Q: What surface of the target does the binder cover?

A: The binder, a nanobody, covers several strands and an adjoining loop of a DUF4123 domain-containing protein from Pedobacter. The structures and outcomes here are all computed; no binder was made or tested.

Q: The target sequence is: MIELDYFFPTPGGADRVIQLIQFELQEPWRLVEGDKLLGNIAKLRGEWRQVLGESLPAALVSGAGTFIDRQHYHALPAEIMARWPKLIEQVVMRSDSEFMVVCSAQVSFRTFEQIFSKYVVSLLQDEWPVTFRVYNHNFSEDFIFRAKGKKRKDYYGASLRW

The starting nanobody is: QVQLQESGGGLVQAGGSLRLSCAASGSTISDYVMGWYRQAPGKEREFVAAISSDGLTRYADSVKGRFTISRDNAKNTVYLQMNSLKPEDTAVYYCAVRRPGGPSYDYWGQGTQVTVSS

Predicted complex (target, then binder):
Amino acid sequence: MIELDYFFPTPGGADRVIQLIQFELQEPWRLVEGDKLLGNIAKLRGEWRQVLGESLPAALVSGAGTFIDRQHYHALPAEIMARWPKLIEQVVMRSDSEFMVVCSAQVSFRTFEQIFSKYVVSLLQDEWPVTFRVYNHNFSEDFIFRAKGKKRKDYYGASLRW
Amino acid sequence: QVQLQESGGGLVQAGGSLRLSCAASGSTISDYVMGWYRQAPGKEREFVAAISSDGLTRYADSVKGRFTISRDNAKNTVYLQMNSLKPEDTAVYYCAVRRPGGPSYDYWGQGTQVTVSS
Repeated sequence: MIELDYFFPTPGGADRVIQLIQFELQEPWRLVEGDKLLGNIAKLRGEWRQVLGESLPAALVSGAGTFIDRQHYHALPAEIMARWPKLIEQVVMRSDSEFMVVCSAQVSFRTFEQIFSKYVVSLLQDEWPVTFRVYNHNFSEDFIFRAKGKKRKDYYGASLRW
Repeated sequence: QVQLQESGGGLVQAGGSLRLSCAASGSTISDYVMGWYRQAPGKEREFVAAISSDGLTRYADSVKGRFTISRDNAKNTVYLQMNSLKPEDTAVYYCAVRRPGGPSYDYWGQGTQVTVSS
């Protein structure tokens, strides 16, 4: 279960506090305000859309969806480090779609390139293009790898990452 | 074509400090990876420090905590601040630059002598 607090701006007033709750990976996100369920949203074909409940403001759906996406991108450096703890010394996020990776001195850089390029896509959650600039330990070599996540099944489909 | 000129070398007593500069001309190097290497007489050239175009830094273990690499893109210049110098730091220091994705450093400076006396 993942729970996030999203502060939705209102014109001339205090932000609304919307709880975003996903109980299982790949399920729609519940939007809750106080004790009230406002509706559910999901990312379908690369766009955030409301899938249950009374019609919500488009700005709320898109704003909450963007906030959810940013949580994934901010978590990606730690996920990459956890996947290859002996092969990677550092991962830095430059933007939501651009990351830098510093390889360990303990592995051949050509071997790392083959491993990283083959498997990093399994850590990406959507079809969003992501650029990796990957350096060896002393910056004498680097490569660029552009990747995107595999398309996921709809809410009711099996979630199998590839 | 990029030309690199080092400066700031000299003679210093152990425990002292020097700041090396490497000025680039002929082209802007803001997108380049920049590095410092050194070569003592009779030894192979060895890595000292590097800085990426985005400001990430790496250091040889022998200089970590004592040396700091930095860049000033407006001046087209890279620096090496060397503190707590030891006699084993005595060498000719070279700066080098390369484009990202290239197989090796494209351009090298002429070198500047650093001599650390005990």

Numbering runs sequentially along each chain, not by an antibody scheme. What does T57->W do in the binder's CDR2?

A: T57 only grazes target F139, and the substitution leaves predicted binding about the same. Tryptophan also just brushes that ring. Elsewhere, binder V33 gains contact with target F139, and binder D54 a hydrogen bond to target Y135, without evident benefit. The starting design remains the reference, the best so far, on which each variant is built.

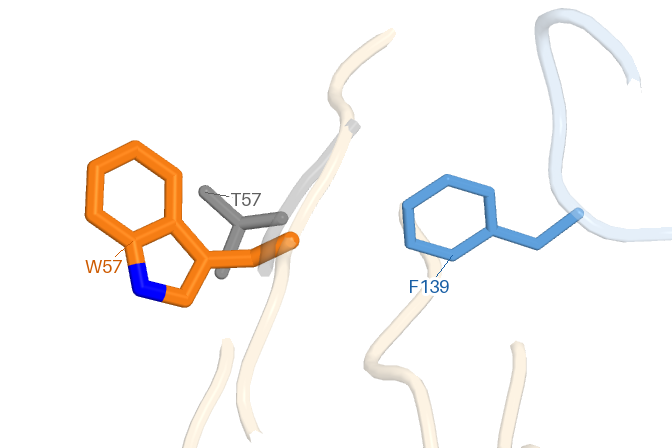
T57->W beside target F139, with the old side chain gray, the new one orange and target residues blue. Dashes in these pictures mark polar contacts in a single prediction; the discussion ignores those that don't recur across predictions.

Q: And P103->H, in CDR3?

A: The proline lightly touches target S140. This variant comes out ahead in the prediction and becomes the reference. Histidine rests against target E141, and a polar ring probably suits that acidic neighbor better.

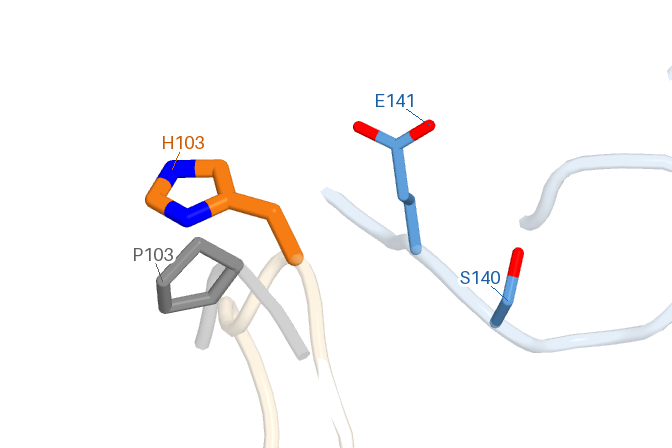
P103->H with target S140 and E141.

Q: What about S53->E, in CDR2?

A: S53 has no lasting contact with the target. Predicted binding hardly moves, so serine stays. Glutamate forms a salt bridge with target R133 and a hydrogen bond to target Y135, while binder G102 gains a backbone bond with target D142. The cost of stripping water from the charges may cancel the gain.

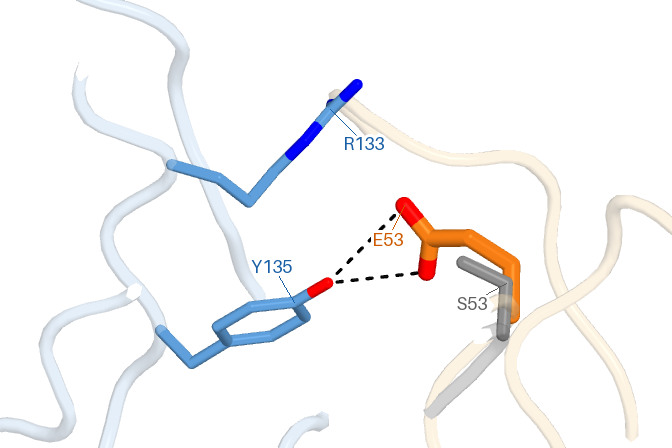
S53->E with target R133 and Y135.

Q: How does R58->S fare?

A: This CDR2 arginine forms a salt bridge with the target's E89, lies against its V102 and F139, and hydrogen-bonds to its H137 backbone. Serine is predicted to improve binding and is carried forward. It keeps the H137 bond and the F139 contact. Binder Y37 now hydrogen-bonds to target N138, and binder F47 and L56 reach target H137 and V102, respectively. The smaller residue may let its neighbors settle closer, outweighing the lost salt bridge.

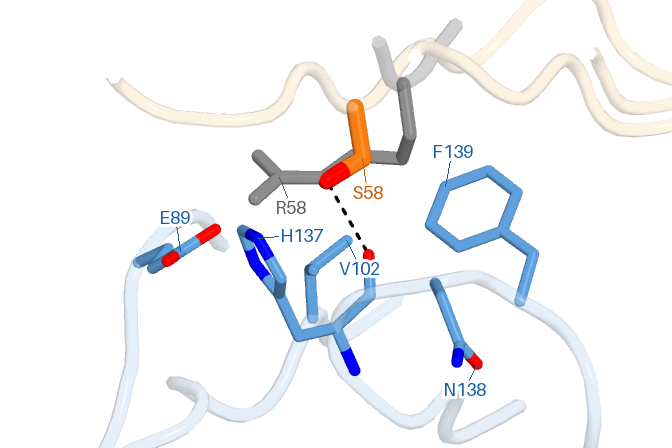
R58->S with target E89, V102, H137, N138 and F139.

Q: And S52->N, in the same loop?

A: S52 sits against target Y135 and F139. The variant is expected to be a stronger binder and becomes the reference. Asparagine retains both contacts and adds a hydrogen bond to Y135, probably because its amide reaches farther than serine's hydroxyl.

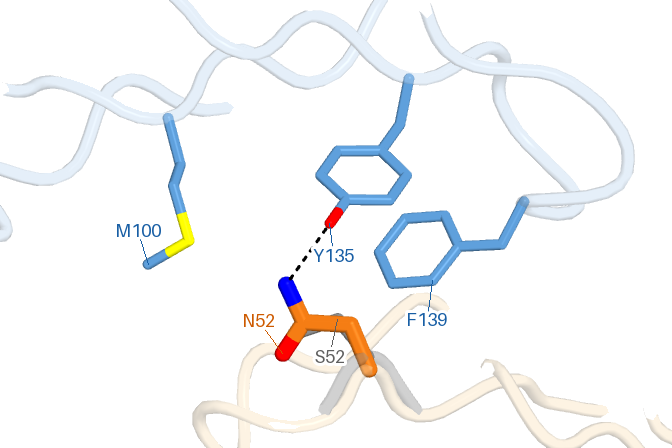
S52->N with target M100, Y135 and F139.

Q: What happens with G101->L, in CDR3?

A: The glycine's backbone hydrogen-bonds to target D142. Leucine is predicted to be harmless but no help, and is not kept. It preserves that bond and lies against target D142, F143 and I144, so extra coverage here seems to be worth little.

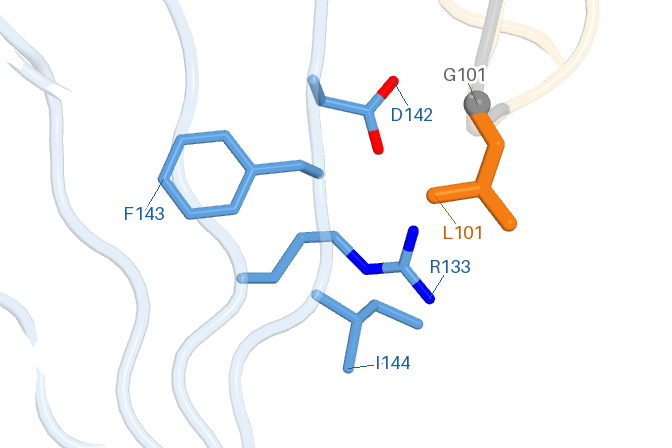
G101->L with target R133, D142, F143 and I144.

Q: And next door, P100->Y?

A: P100 makes only glancing contact with target R133 and D142. The variant comes out level in the prediction, so proline stays. Tyrosine presses against target R133, Y135 and D142 and hydrogen-bonds to Y135. These contacts do not explain the lack of gain.

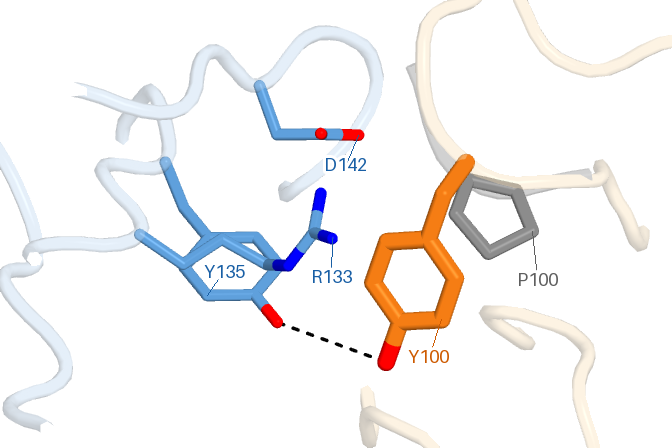
P100->Y with target R133, Y135 and D142.

Q: Back in CDR2, what does S58->Y do?

A: The serine bonds to the backbone of target H137 and touches target F139. Tyrosine is predicted to impair binding severely, and the reference keeps serine. The ring contacts target V102, H137, N138 and F139, but the backbone bond is gone. Binder Y37 also loses its bond to target N138, and binder L56 loses target V92 and V102. As with arginine, bulk here probably holds the neighbors away, and a rigid ring may be harder to accommodate.

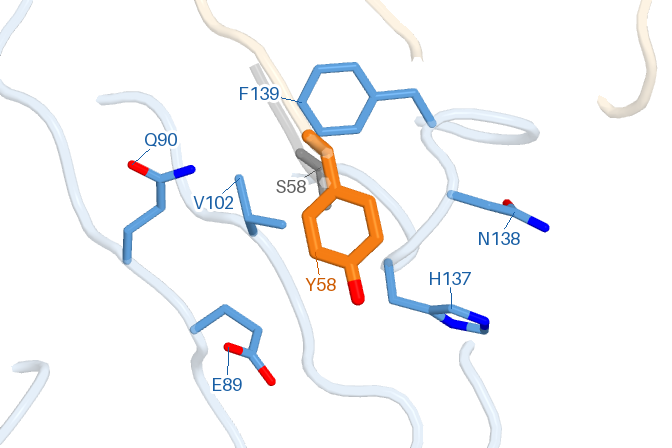
S58->Y with target E89, Q90, V102, H137, N138 and F139.

Q: What about I51->R, also in CDR2?

A: I51 just skims target F139. Expected binding is about unchanged, and the reference stands. Arginine is equally marginal to the interface, and binder N52 loses its contact with target F139 at no apparent cost.

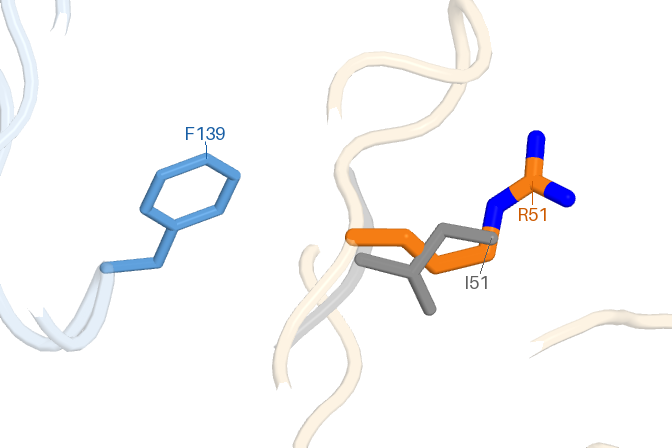
I51->R beside target F139.

Q: And Y59->S?

A: This CDR2 tyrosine makes no consistent target contact. The substitution is predicted to be neutral and is not adopted. Serine does not engage the target either, which likely explains the indifference.

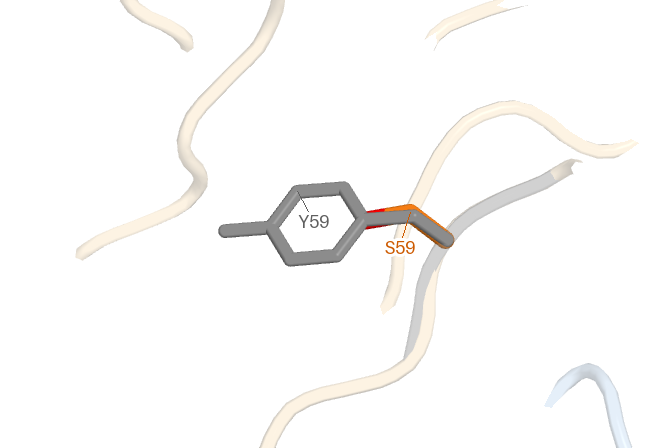
Y59->S, with no target residue near enough to draw.

Q: How does L56->P turn out?

A: L56, in CDR2, nestles among target V92, M100, V102, Y135 and F139. The variant comes out far behind in the prediction, so leucine stays. Proline retains only the M100 contact. It probably cannot cover this hydrophobic patch, and its constrained backbone may also distort the loop.

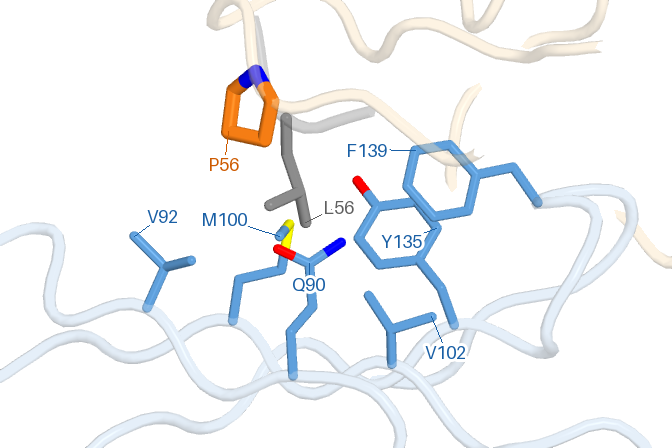
L56->P with target Q90, V92, M100, V102, Y135 and F139.

Q: What about Y59->V?

A: Again, the tyrosine has no steady hold on the target. Predicted binding roughly matches the reference, which is retained. Like serine, valine finds no stable partner, suggesting that this side chain matters little to the interface.

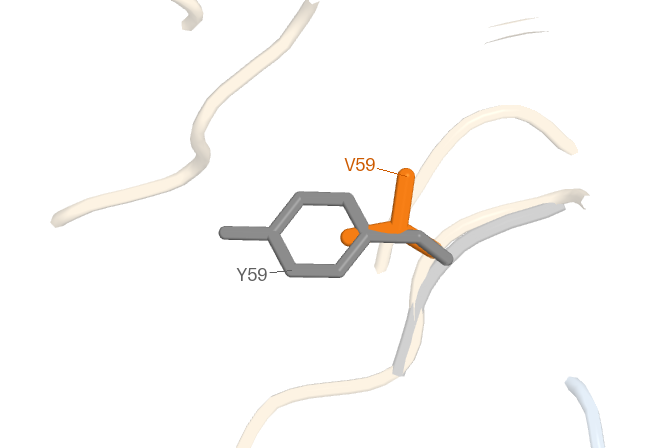
Y59->V, with no target residue close enough to show.

Q: And T57->D?

A: In the current reference, T57 hydrogen-bonds through its backbone to target Q90. Aspartate makes little predicted difference and is not carried forward. The bond persists, though binder L56 loses contact with target Y135. An interaction that needs no particular side chain would fit the tolerance of both aspartate and tryptophan.

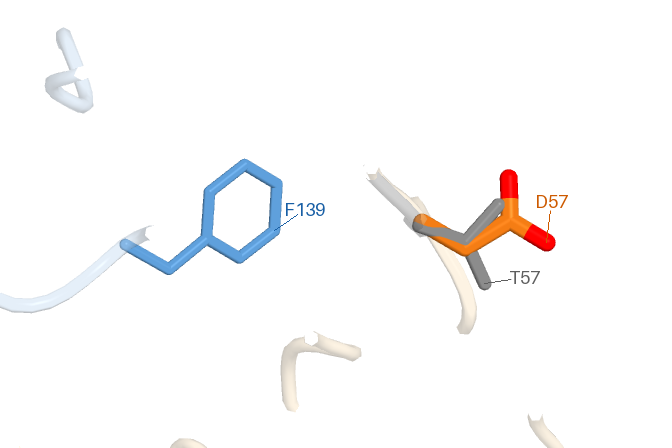
T57->D beside target F139.

Q: What does Y105->N do in CDR3?

A: The tyrosine hydrogen-bonds to the backbone of target N138 and lies against target F139 and S140. The variant is expected to be a weaker binder, so tyrosine stays. Asparagine holds no steady contact, binder Y37 loses its bond to target N138, and binder L56 loses target V92 and Y135. The long aromatic side chain probably helps seat the whole binder against this loop.

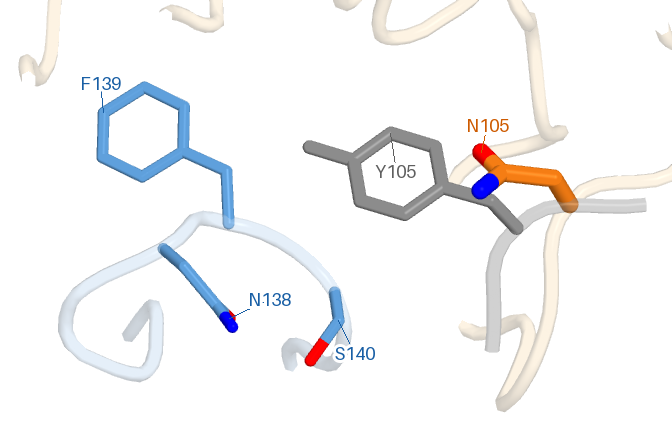
Y105->N with target N138, F139 and S140.

Q: And I51->L?

A: The isoleucine scarcely meets target F139. Leucine comes out about even in the prediction and is not kept. Its contact is just as faint, as was arginine's, so the position appears peripheral.

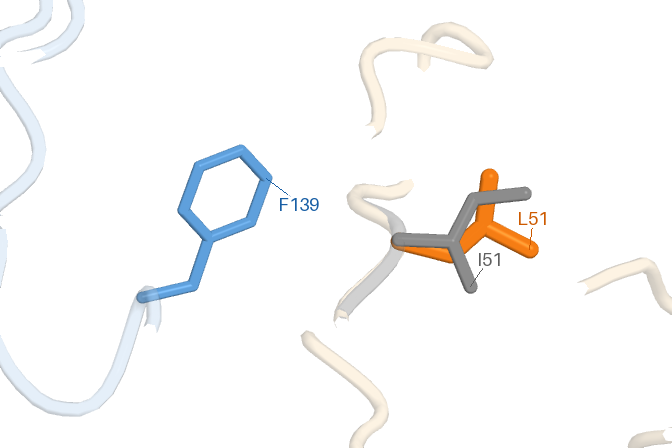
I51->L beside target F139.

Q: Which design is best overall?

A: The one carrying S52->N/R58->S/P103->H. It comes out far ahead of the start in the prediction, and its interface is modelled with confidence.

Its sequence is: QVQLQESGGGLVQAGGSLRLSCAASGSTISDYVMGWYRQAPGKEREFVAAINSDGLTSYADSVKGRFTISRDNAKNTVYLQMNSLKPEDTAVYYCAVRRPGGHSYDYWGQGTQVTVSS

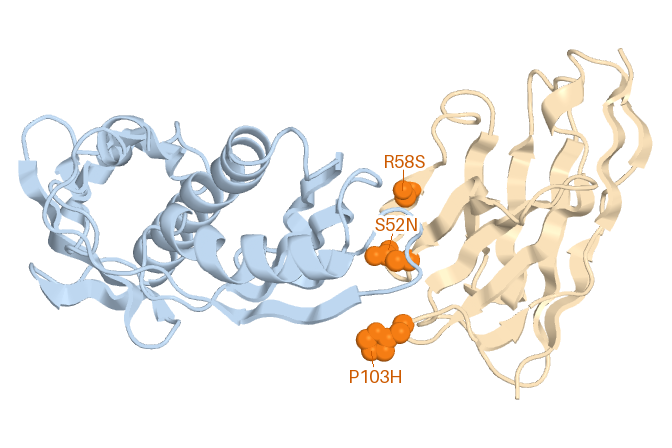
The final complex, with the target pale blue, the binder pale orange and the side chains from S52->N/R58->S/P103->H as orange spheres.

Q: What does this target want from a binder?

A: The predictions favor a close fit around target F139 and its loop. On the binder, that means a hydrophobic leucine at 56 to cover the neighboring strands, a small hydrogen-bonding residue at 58, and tyrosine at 105. They also favor asparagine at 52, bonding to target Y135, and histidine at 103, which hydrogen-bonds to target E141 in the final model. Binder D54 and R98 form salt bridges with target R94 and D142, respectively, though no variant tests their worth.

The predictions argue against bulk at binder position 58, proline at 56 and shortening 105 to asparagine. The substitutions at 51, 57 and 59 change little, and added contacts at 53, 100 and 101 bring no clear predicted gain.